# Substitutions in a nanobody modelled against a VapC family toxin

The target is a type II toxin-antitoxin system VapC family toxin from an unclassified Nitrosomonas.

Target sequence: MNITADTNVLVRACVQDDAQQAQLAADMLRKARRIAVSSTTLCEFVWVLKRAYQYTDADIAKAIRLLIHSKNVVCDMPAIELGLAVFEQGGDFADGIIAFSGVSLGAAEFVSFDKRAVNTLKAQRKKARLLGQK

Starting nanobody (numbered sequentially, as is the target): QVQLVESGGGLVQAGGSLRLSCVVSGSISDINNVGWYRQAPGKQRELVAAINSFGITNYVDSVKGRFTISKDNAKKTVYLQMNSLKPEDTADYFCNLMLIFGLGDDVWGQGTQVTVSS

The two are predicted to dock like this:
């Protein structure tokens, strides 16, 4: 069976704070022939683990890498790799996803008021511009 | 490679206590959810308690209030403190490194026997 995994299924299978729901989620993910994991779902997954469960960025990145390298998971690898690269430099995972999605739609440059977003993308050799403010 | 070694089982009278230890070795500083499972003769293995890398714990209802799972990250050890033991708790106890998302092969220890006599 080919499925799309919702954020709450990934969270239950990762955090395992409810044993019954964790087992149900893990069994479904194990049995599925293909699991589609969207970049949007991963952005939400990161947010939930940071805000609701106080996971460290290092632990979240490890969880994402375990998931996307599984043989039955299908995802937008280039987008997620940029998200992880930004995230591992102290930026926001979603900024990497946003920047990659923009390039896929034909954008030449990422623009933001957020200095950290711009700097972490520049460190990944992406064209980014900080808009002025005082 | 990751290995799990349980210890602390034995024979105890009902109402007594035991503390099981699961020592985790290998390259696993990366995390994980560790669960204690038990299997009585002729029955399927069942989850007893789990603790994740953040320290969130979970218990099956039949042991709540009697069993406590904890960990010591410096010693790479997960403990199961079992108090107020009942004959129904008699089983082989296994620790398990549960891979998150259920993806990949689980790691199990060899087990330690707990026998609770009346």

All structures, and every rise, fall or tie in affinity described here, are computational estimates rather than measurements.

## Step 1: F54M and I100Q

Predicted affinity for the target after F54M and I100Q was essentially unchanged. In CDR2, methionine lay against the target's Y55, as phenylalanine had. In CDR3, I100 had packed against the target's helical residues C14, A63 and L66, whereas the polar glutamine only grazed these and nearby A13 and Q16. The binder's D30 also lost its packing on target K62. Either these contacts mattered little or the changes offset each other. The starting design remained the template.

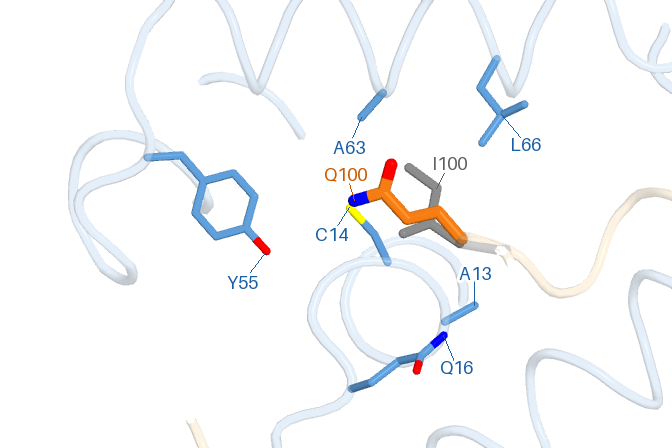
I100Q near target A13, C14, Q16, Y55, A63 and L66, with the old side chain in gray, the new one in orange and target residues in blue. Here and below, any dashes link polar atoms that lie close in one sampled model; the discussion ignores those that don't recur across predictions.

## Step 2: D30S

The D30S variant came out about level with the template in predicted affinity. D30, in CDR1, had packed against the target's K62 and formed a salt bridge with it, while the small, neutral serine only brushed K62 and D59. Exposed salt bridges often contribute little because water competes for both charges, which may have been the case here. The substitution was not kept.

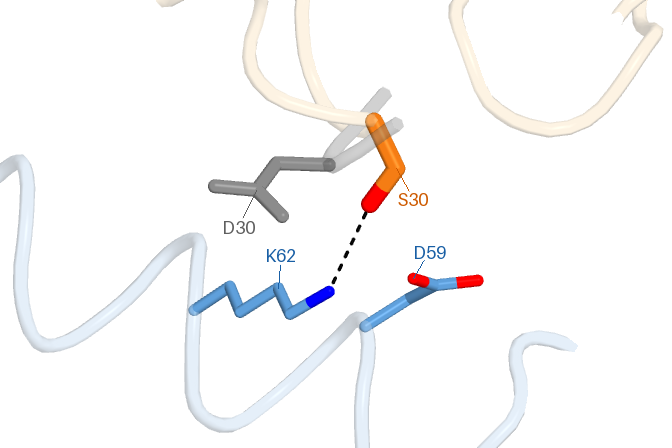
D30S beside target D59 and K62.

## Step 3: D30S and G102L

In silico, D30S with G102L lowered affinity sharply. No reliable pose emerged, so there were no new contacts to inspect. In the template, the backbone of CDR3 residue G102 had hydrogen bonded to the target's R30. Since D30S alone had been neutral, the leucine was the likely cause. Glycine takes little room and allows backbone angles that other residues find costly, and the loop may have needed either property. Both substitutions were dropped.

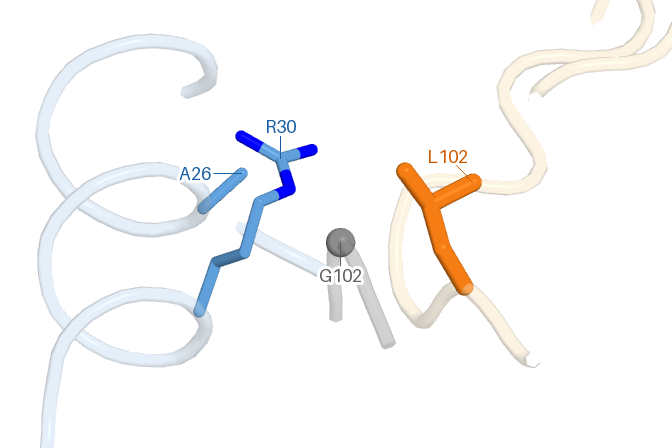
G102L near target A26 and R30, with the variant laid onto the earlier design's pose.

## Step 4: I56F and F101T

Computed affinity after I56F and F101T was greatly reduced, and the complex could not be modelled with confidence. I56, in CDR2, had rested on the target's D17. F101, in CDR3, had occupied a hydrophobic pocket lined by target L10, A13, C14, L29, F45, A63 and L67, with a hydrogen bond between its backbone and that of A13. A small, polar threonine would leave much of that pocket empty, although this pair could not exclude a contribution from I56F. The template was retained.

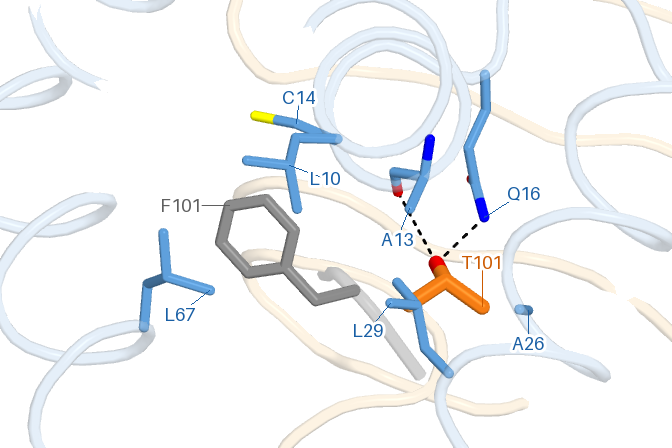
F101T with target L10, A13, C14, Q16, A26, L29 and L67.

## Step 5: F101V

The F101V variant showed a loss of predicted affinity. It too lacked a dependable pose, and this time the change at binder position 101 stood alone. Valine is hydrophobic, but it is short and branches close to the backbone, so it probably could not reach across the pocket as the phenyl ring had. Nonpolar character alone was evidently insufficient, and F101 stayed.

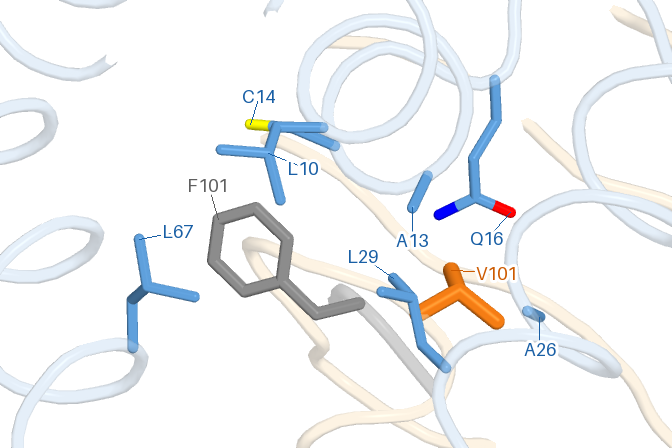
F101V with target L10, A13, C14, Q16, A26, L29 and L67.

## Step 6: F54L

In the calculations, F54L raised affinity for the target. Phenylalanine at this CDR2 position had packed only on target Y55, while leucine packed on both Y53 and Y55. Its compact, branched shape may have suited these loop tyrosines better than a flat ring or the unbranched methionine of step 1.

Other contacts shifted as well: the binder's I31 gained packing on target D59, while D30 and I56 lost their packing on target K62 and D17, respectively. The F54L variant became the template.

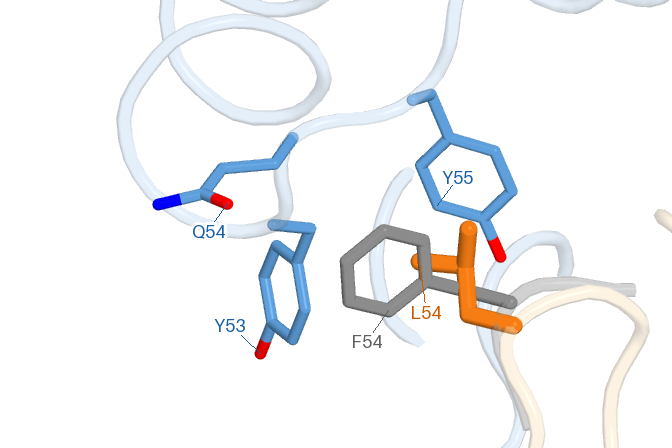
F54L beside target Y53, Q54 and Y55.

## Step 7: I56Y

Modelled affinity after I56Y was about the same. In the new template, the binder's I56 made only glancing contact with target D17 and Y53, and the larger tyrosine packed against both. The added contact brought no clear benefit, perhaps because covering a charged aspartate carries a desolvation cost. There was room for a ring here, but isoleucine was kept.

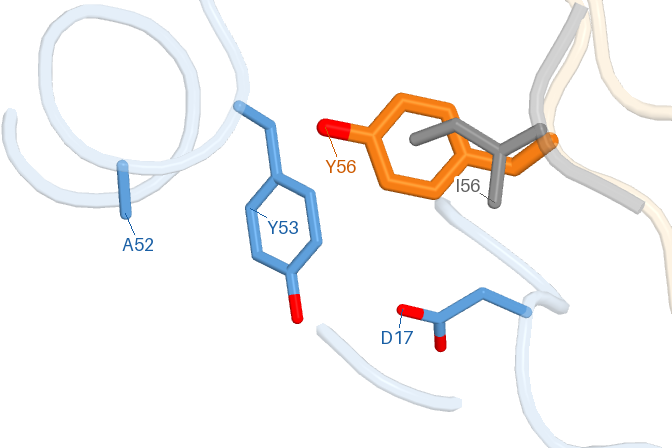
I56Y near target D17, A52 and Y53.

## Step 8: I100L and F101M

The variant carrying I100L and F101M suffered a large predicted affinity loss. It gave no trustworthy pose, whereas the template had held I100 against target C14, A63 and L66, and F101 in the adjoining pocket. Both replacements preserved hydrophobicity but changed shape: leucine moves the branch point, and methionine trades a rigid ring for a flexible chain. Step 5 made the missing ring the stronger suspect, though the two effects were not separated. Neither substitution was carried forward.

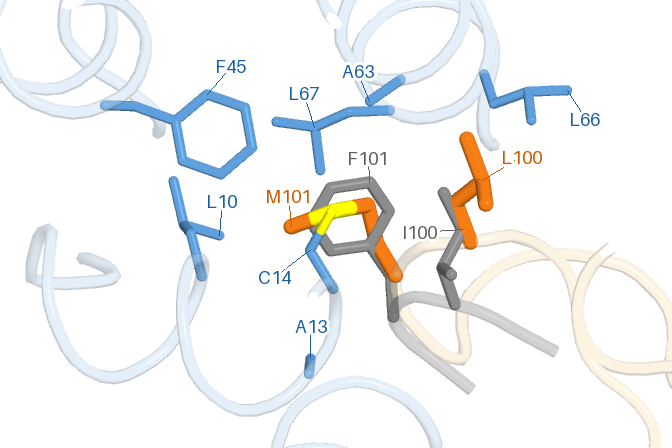
F101M and I100L with target L10, A13, C14, F45, A63, L66 and L67.

## Step 9: I31K and N58R

Together, I31K and N58R were predicted to weaken binding severely. The binder's I31, in CDR1, had packed on target D59 and K62, while N58, in CDR2, had lightly touched target Q16 and D17. Positive charges might seem well matched to these aspartates, yet no convincing complex formed. Without one, the contacts could not explain the result or show which substitution was responsible. The template stayed as it was.

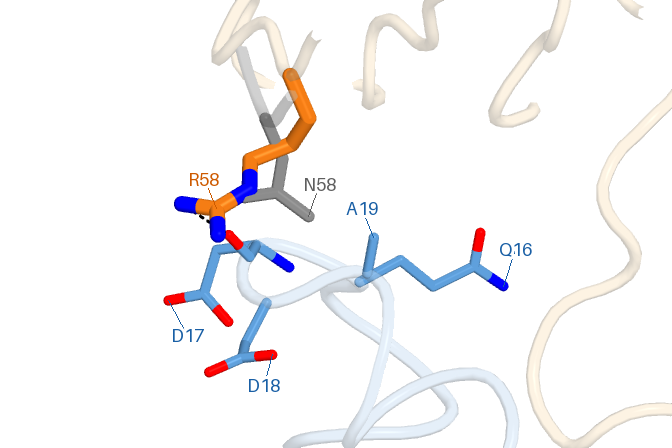
N58R near target Q16, D17, D18 and A19.

## Step 10: D30S and I31L

Predicted affinity after D30S and I31L was improved. The binder's D30 had kept its salt bridge to target K62, but it also sat close to the like-charged D59. Serine removed that repulsion and hydrogen bonded to D59 instead. Next door, leucine retained isoleucine's packing on target D59 and K62 and extended it to Y55 and A63. In CDR2, I56 regained its packing on target D17, and N58 gained a hydrogen bond to the backbone of target Q16.

D30S alone had been neutral, which hinted at a role for the leucine, but that test preceded F54L and could not settle the credit. Both substitutions entered the template.

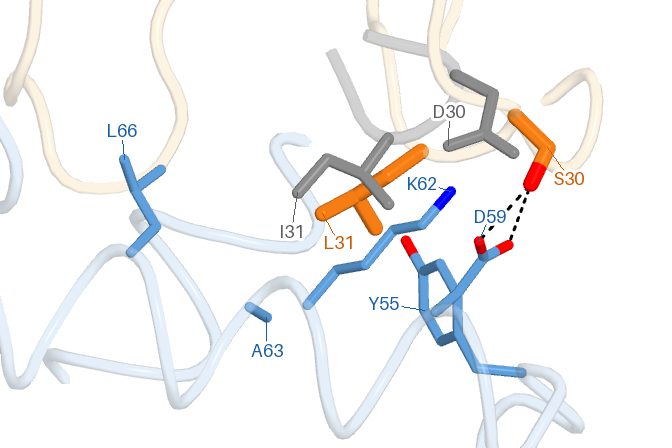
I31L and D30S with target Y55, D59, K62, A63 and L66.

## Step 11: I100V

The I100V variant was roughly tied with the template in computed affinity. Valine, one carbon smaller, kept the packing on target C14 and L66 and lost that on A63. Together with the glutamine in step 1, this suggested that binder position 100 was much less demanding than its neighbour F101. Isoleucine remained in place.

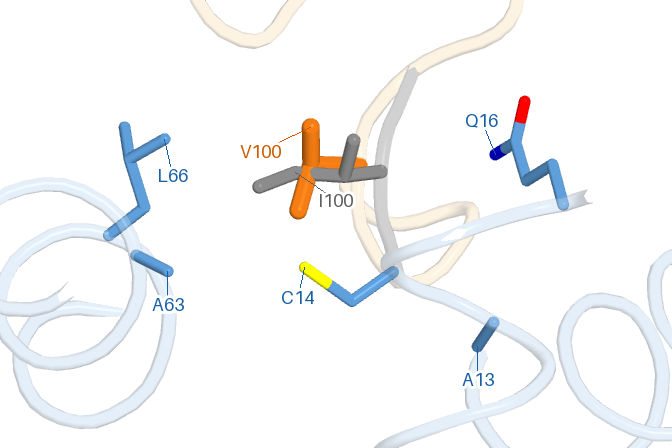
I100V near target A13, C14, Q16, A63 and L66.

## Step 12: N58Y

In silico, N58Y reduced affinity for the target. In this template, the binder's N58 hydrogen bonded to the target backbone at Q16, D17, D18 and A19, and packed along D17 to A19. Tyrosine kept only the packing on A19. A short amide can both donate and accept hydrogen bonds at close range, and the bulky ring presumably could not reproduce that fit to the target's main chain. N58 was retained.

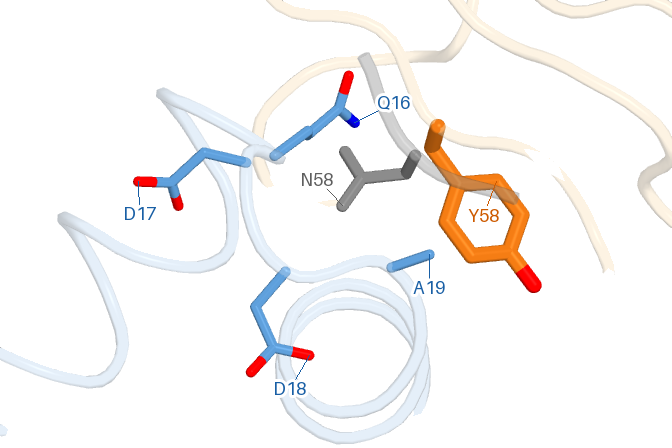
N58Y beside target Q16, D17, D18 and A19.

## Step 13: G102E

Modelled affinity after G102E was lower. The glutamate packed on target A26, but it formed no salt bridge with R30, and the backbone hydrogen bond that glycine had made to that arginine disappeared. The binder's F101 also lost contact with target L29. As with leucine in step 3, a side chain here seemed to be poorly accommodated, possibly because it disturbed the seating of the neighbouring ring. Glycine stayed.

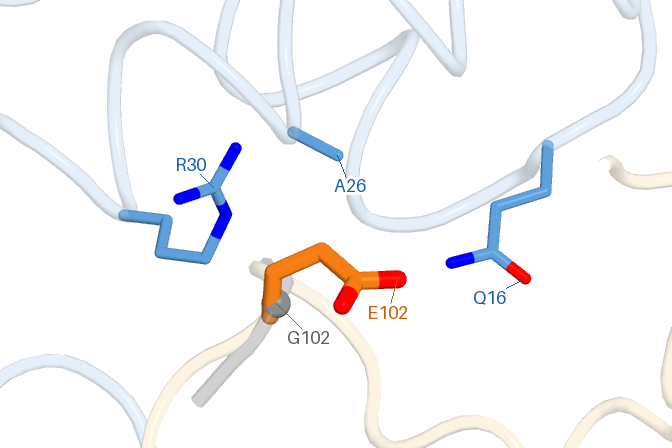
G102E near target Q16, A26 and R30.

## Step 14: L31K and N33K

The variant with L31K and N33K showed a steep drop in predicted affinity. No pose could be assigned with confidence. In the template's CDR1, L31 had packed on target Y55, D59, K62 and A63, while N33 had lain against target Q16 and hydrogen bonded to it and to the backbone of C14. A long, charged side chain could have been hard to fit in such close quarters at position 33, but either lysine might have contributed. Both were discarded.

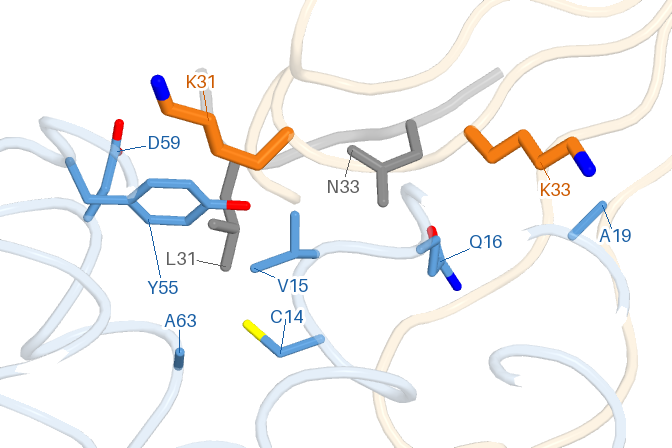
L31K and N33K with target C14, V15, Q16, A19, Y55, D59 and A63.

## Step 15: N33G

In the calculations, N33G raised affinity substantially. Removing the side chain gave up the asparagine's contacts with target C14 and Q16, and the glycine hydrogen bonded to Q16 through its own backbone. The binder's N52 now packed on Q16, while M98 made a backbone hydrogen bond to it and packed on target A19. Hydrogen bonds from binder S30 to target D59, from N58 to the Q16 backbone and from the L99 backbone to Q16 were lost.

The likeliest reading was that glycine made room for the target's Q16 to settle among the CDRs. The asparagine, despite its hydrogen bonds, may have obstructed a better fit. N33G joined the template.

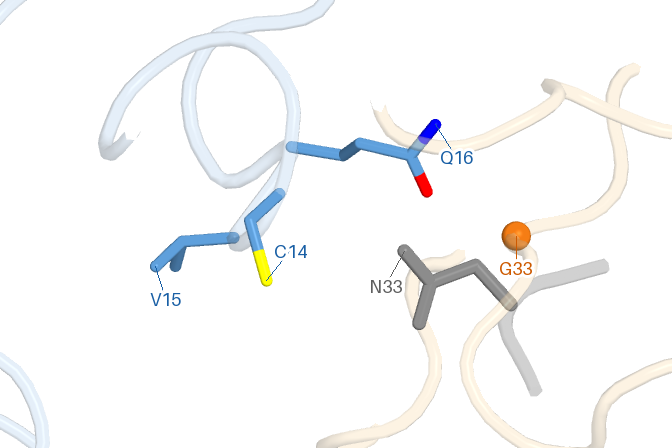
N33G beside target C14, V15 and Q16.

## Step 16: L31I

Computed affinity after L31I was reduced. Leucine had packed on target D59, K62 and A63, but the restored isoleucine held no consistent contact with the target. The binder's N32 picked up hydrogen bonds to target Q16 and to the backbones of C14 and V15, while G33, N52 and M98 lost the Q16 contacts gained in step 15. Branching next to the backbone may have rearranged CDR1 in this setting. The reversal supported a contribution from leucine itself, and L31 was kept.

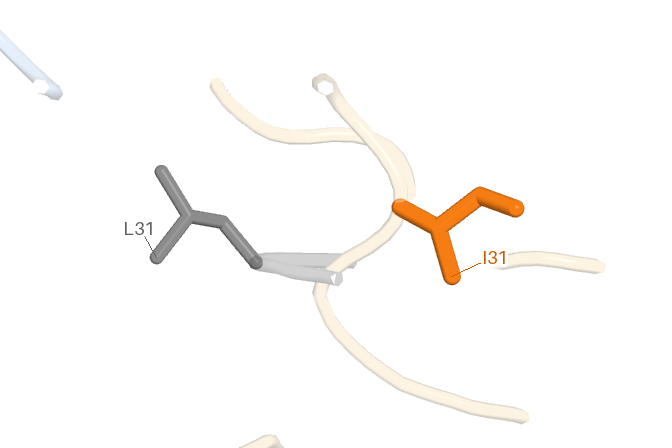
L31I, with the old binder laid onto the new pose and no target residue close enough to be drawn.

## Step 17: L31K

The L31K variant about matched the template in predicted affinity. Lysine gave up the packing on target K62 and A63, but still lay against D59 and formed a salt bridge with it. The binder's M98 and F101 gained packing on target Q16 and L66, respectively. These gains apparently balanced the losses. The result also cast suspicion on N58R and N33K in steps 9 and 14, although those templates were different. Leucine remained.

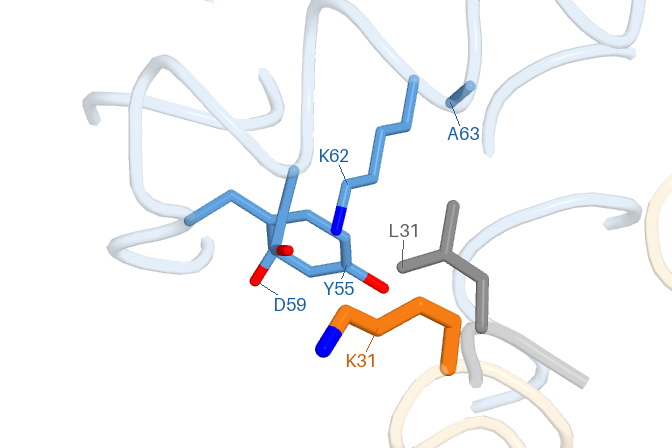
L31K near target Y55, D59, K62 and A63.

## Step 18: L31R and G102Q

In silico, L31R with G102Q cut affinity heavily. Arginine behaved much like the lysine, packing on target D59 and forming a salt bridge with it, while leucine's contacts with K62 and A63 were lost. G102 had only skimmed target A26 and R30, and glutamine packed on A26. These contacts did not account for so large a drop. The earlier results at position 102 pointed towards the glutamine, but neither substitution was tested alone, and neither was kept.

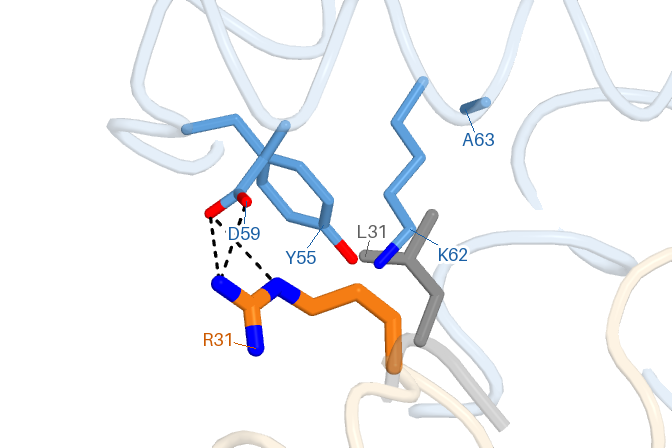
L31R near target Y55, D59, K62 and A63.

## The final design

The best design was the template from step 15, carrying D30S, I31L, N33G and F54L. Its interface was modelled with confidence, and its predicted affinity was far above that of the starting nanobody.

Final sequence: QVQLVESGGGLVQAGGSLRLSCVVSGSISSLNGVGWYRQAPGKQRELVAAINSLGITNYVDSVKGRFTISKDNAKKTVYLQMNSLKPEDTADYFCNLMLIFGLGDDVWGQGTQVTVSS

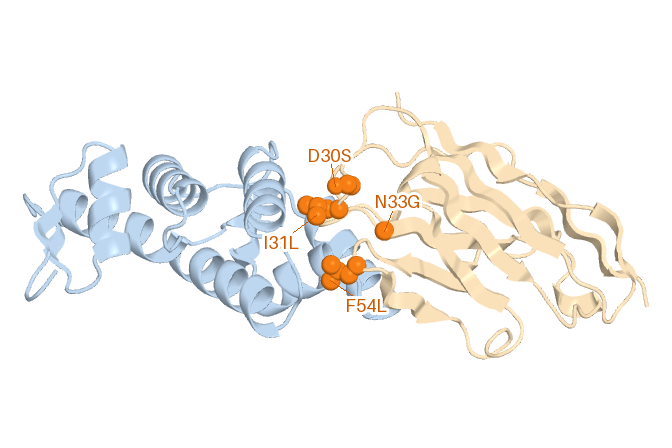
The whole final complex, with the target in pale blue, the binder in pale orange and the side chains that differ from the start as orange spheres.

## What this target wants from a binder

The predictions favored phenylalanine at binder position 101, filling the pocket formed by target L10, A13, C14, L29, F45, A63 and L67. Beside it, they favored glycine at 102, while position 100 accepted either isoleucine or valine against target C14 and L66.

Around the target's V15 to A19 stretch, they favored room and backbone hydrogen bonding: glycine at binder position 33 to admit Q16, and asparagine at 58 to engage the main chain. The binder's N52 and M98 also made contacts there but were never varied.

Leucine was favored at binder position 54, against target Y53 and Y55, and at 31, against target D59, K62 and A63, where lysine did about as well. Positions 30 and 56 appeared more permissive.

The models argued against replacing the ring at 101, adding a side chain at 102, placing tyrosine at 58 or returning to isoleucine at 31. Long, basic residues at 33 and 58 were also suspect, though they were tested only in pairs.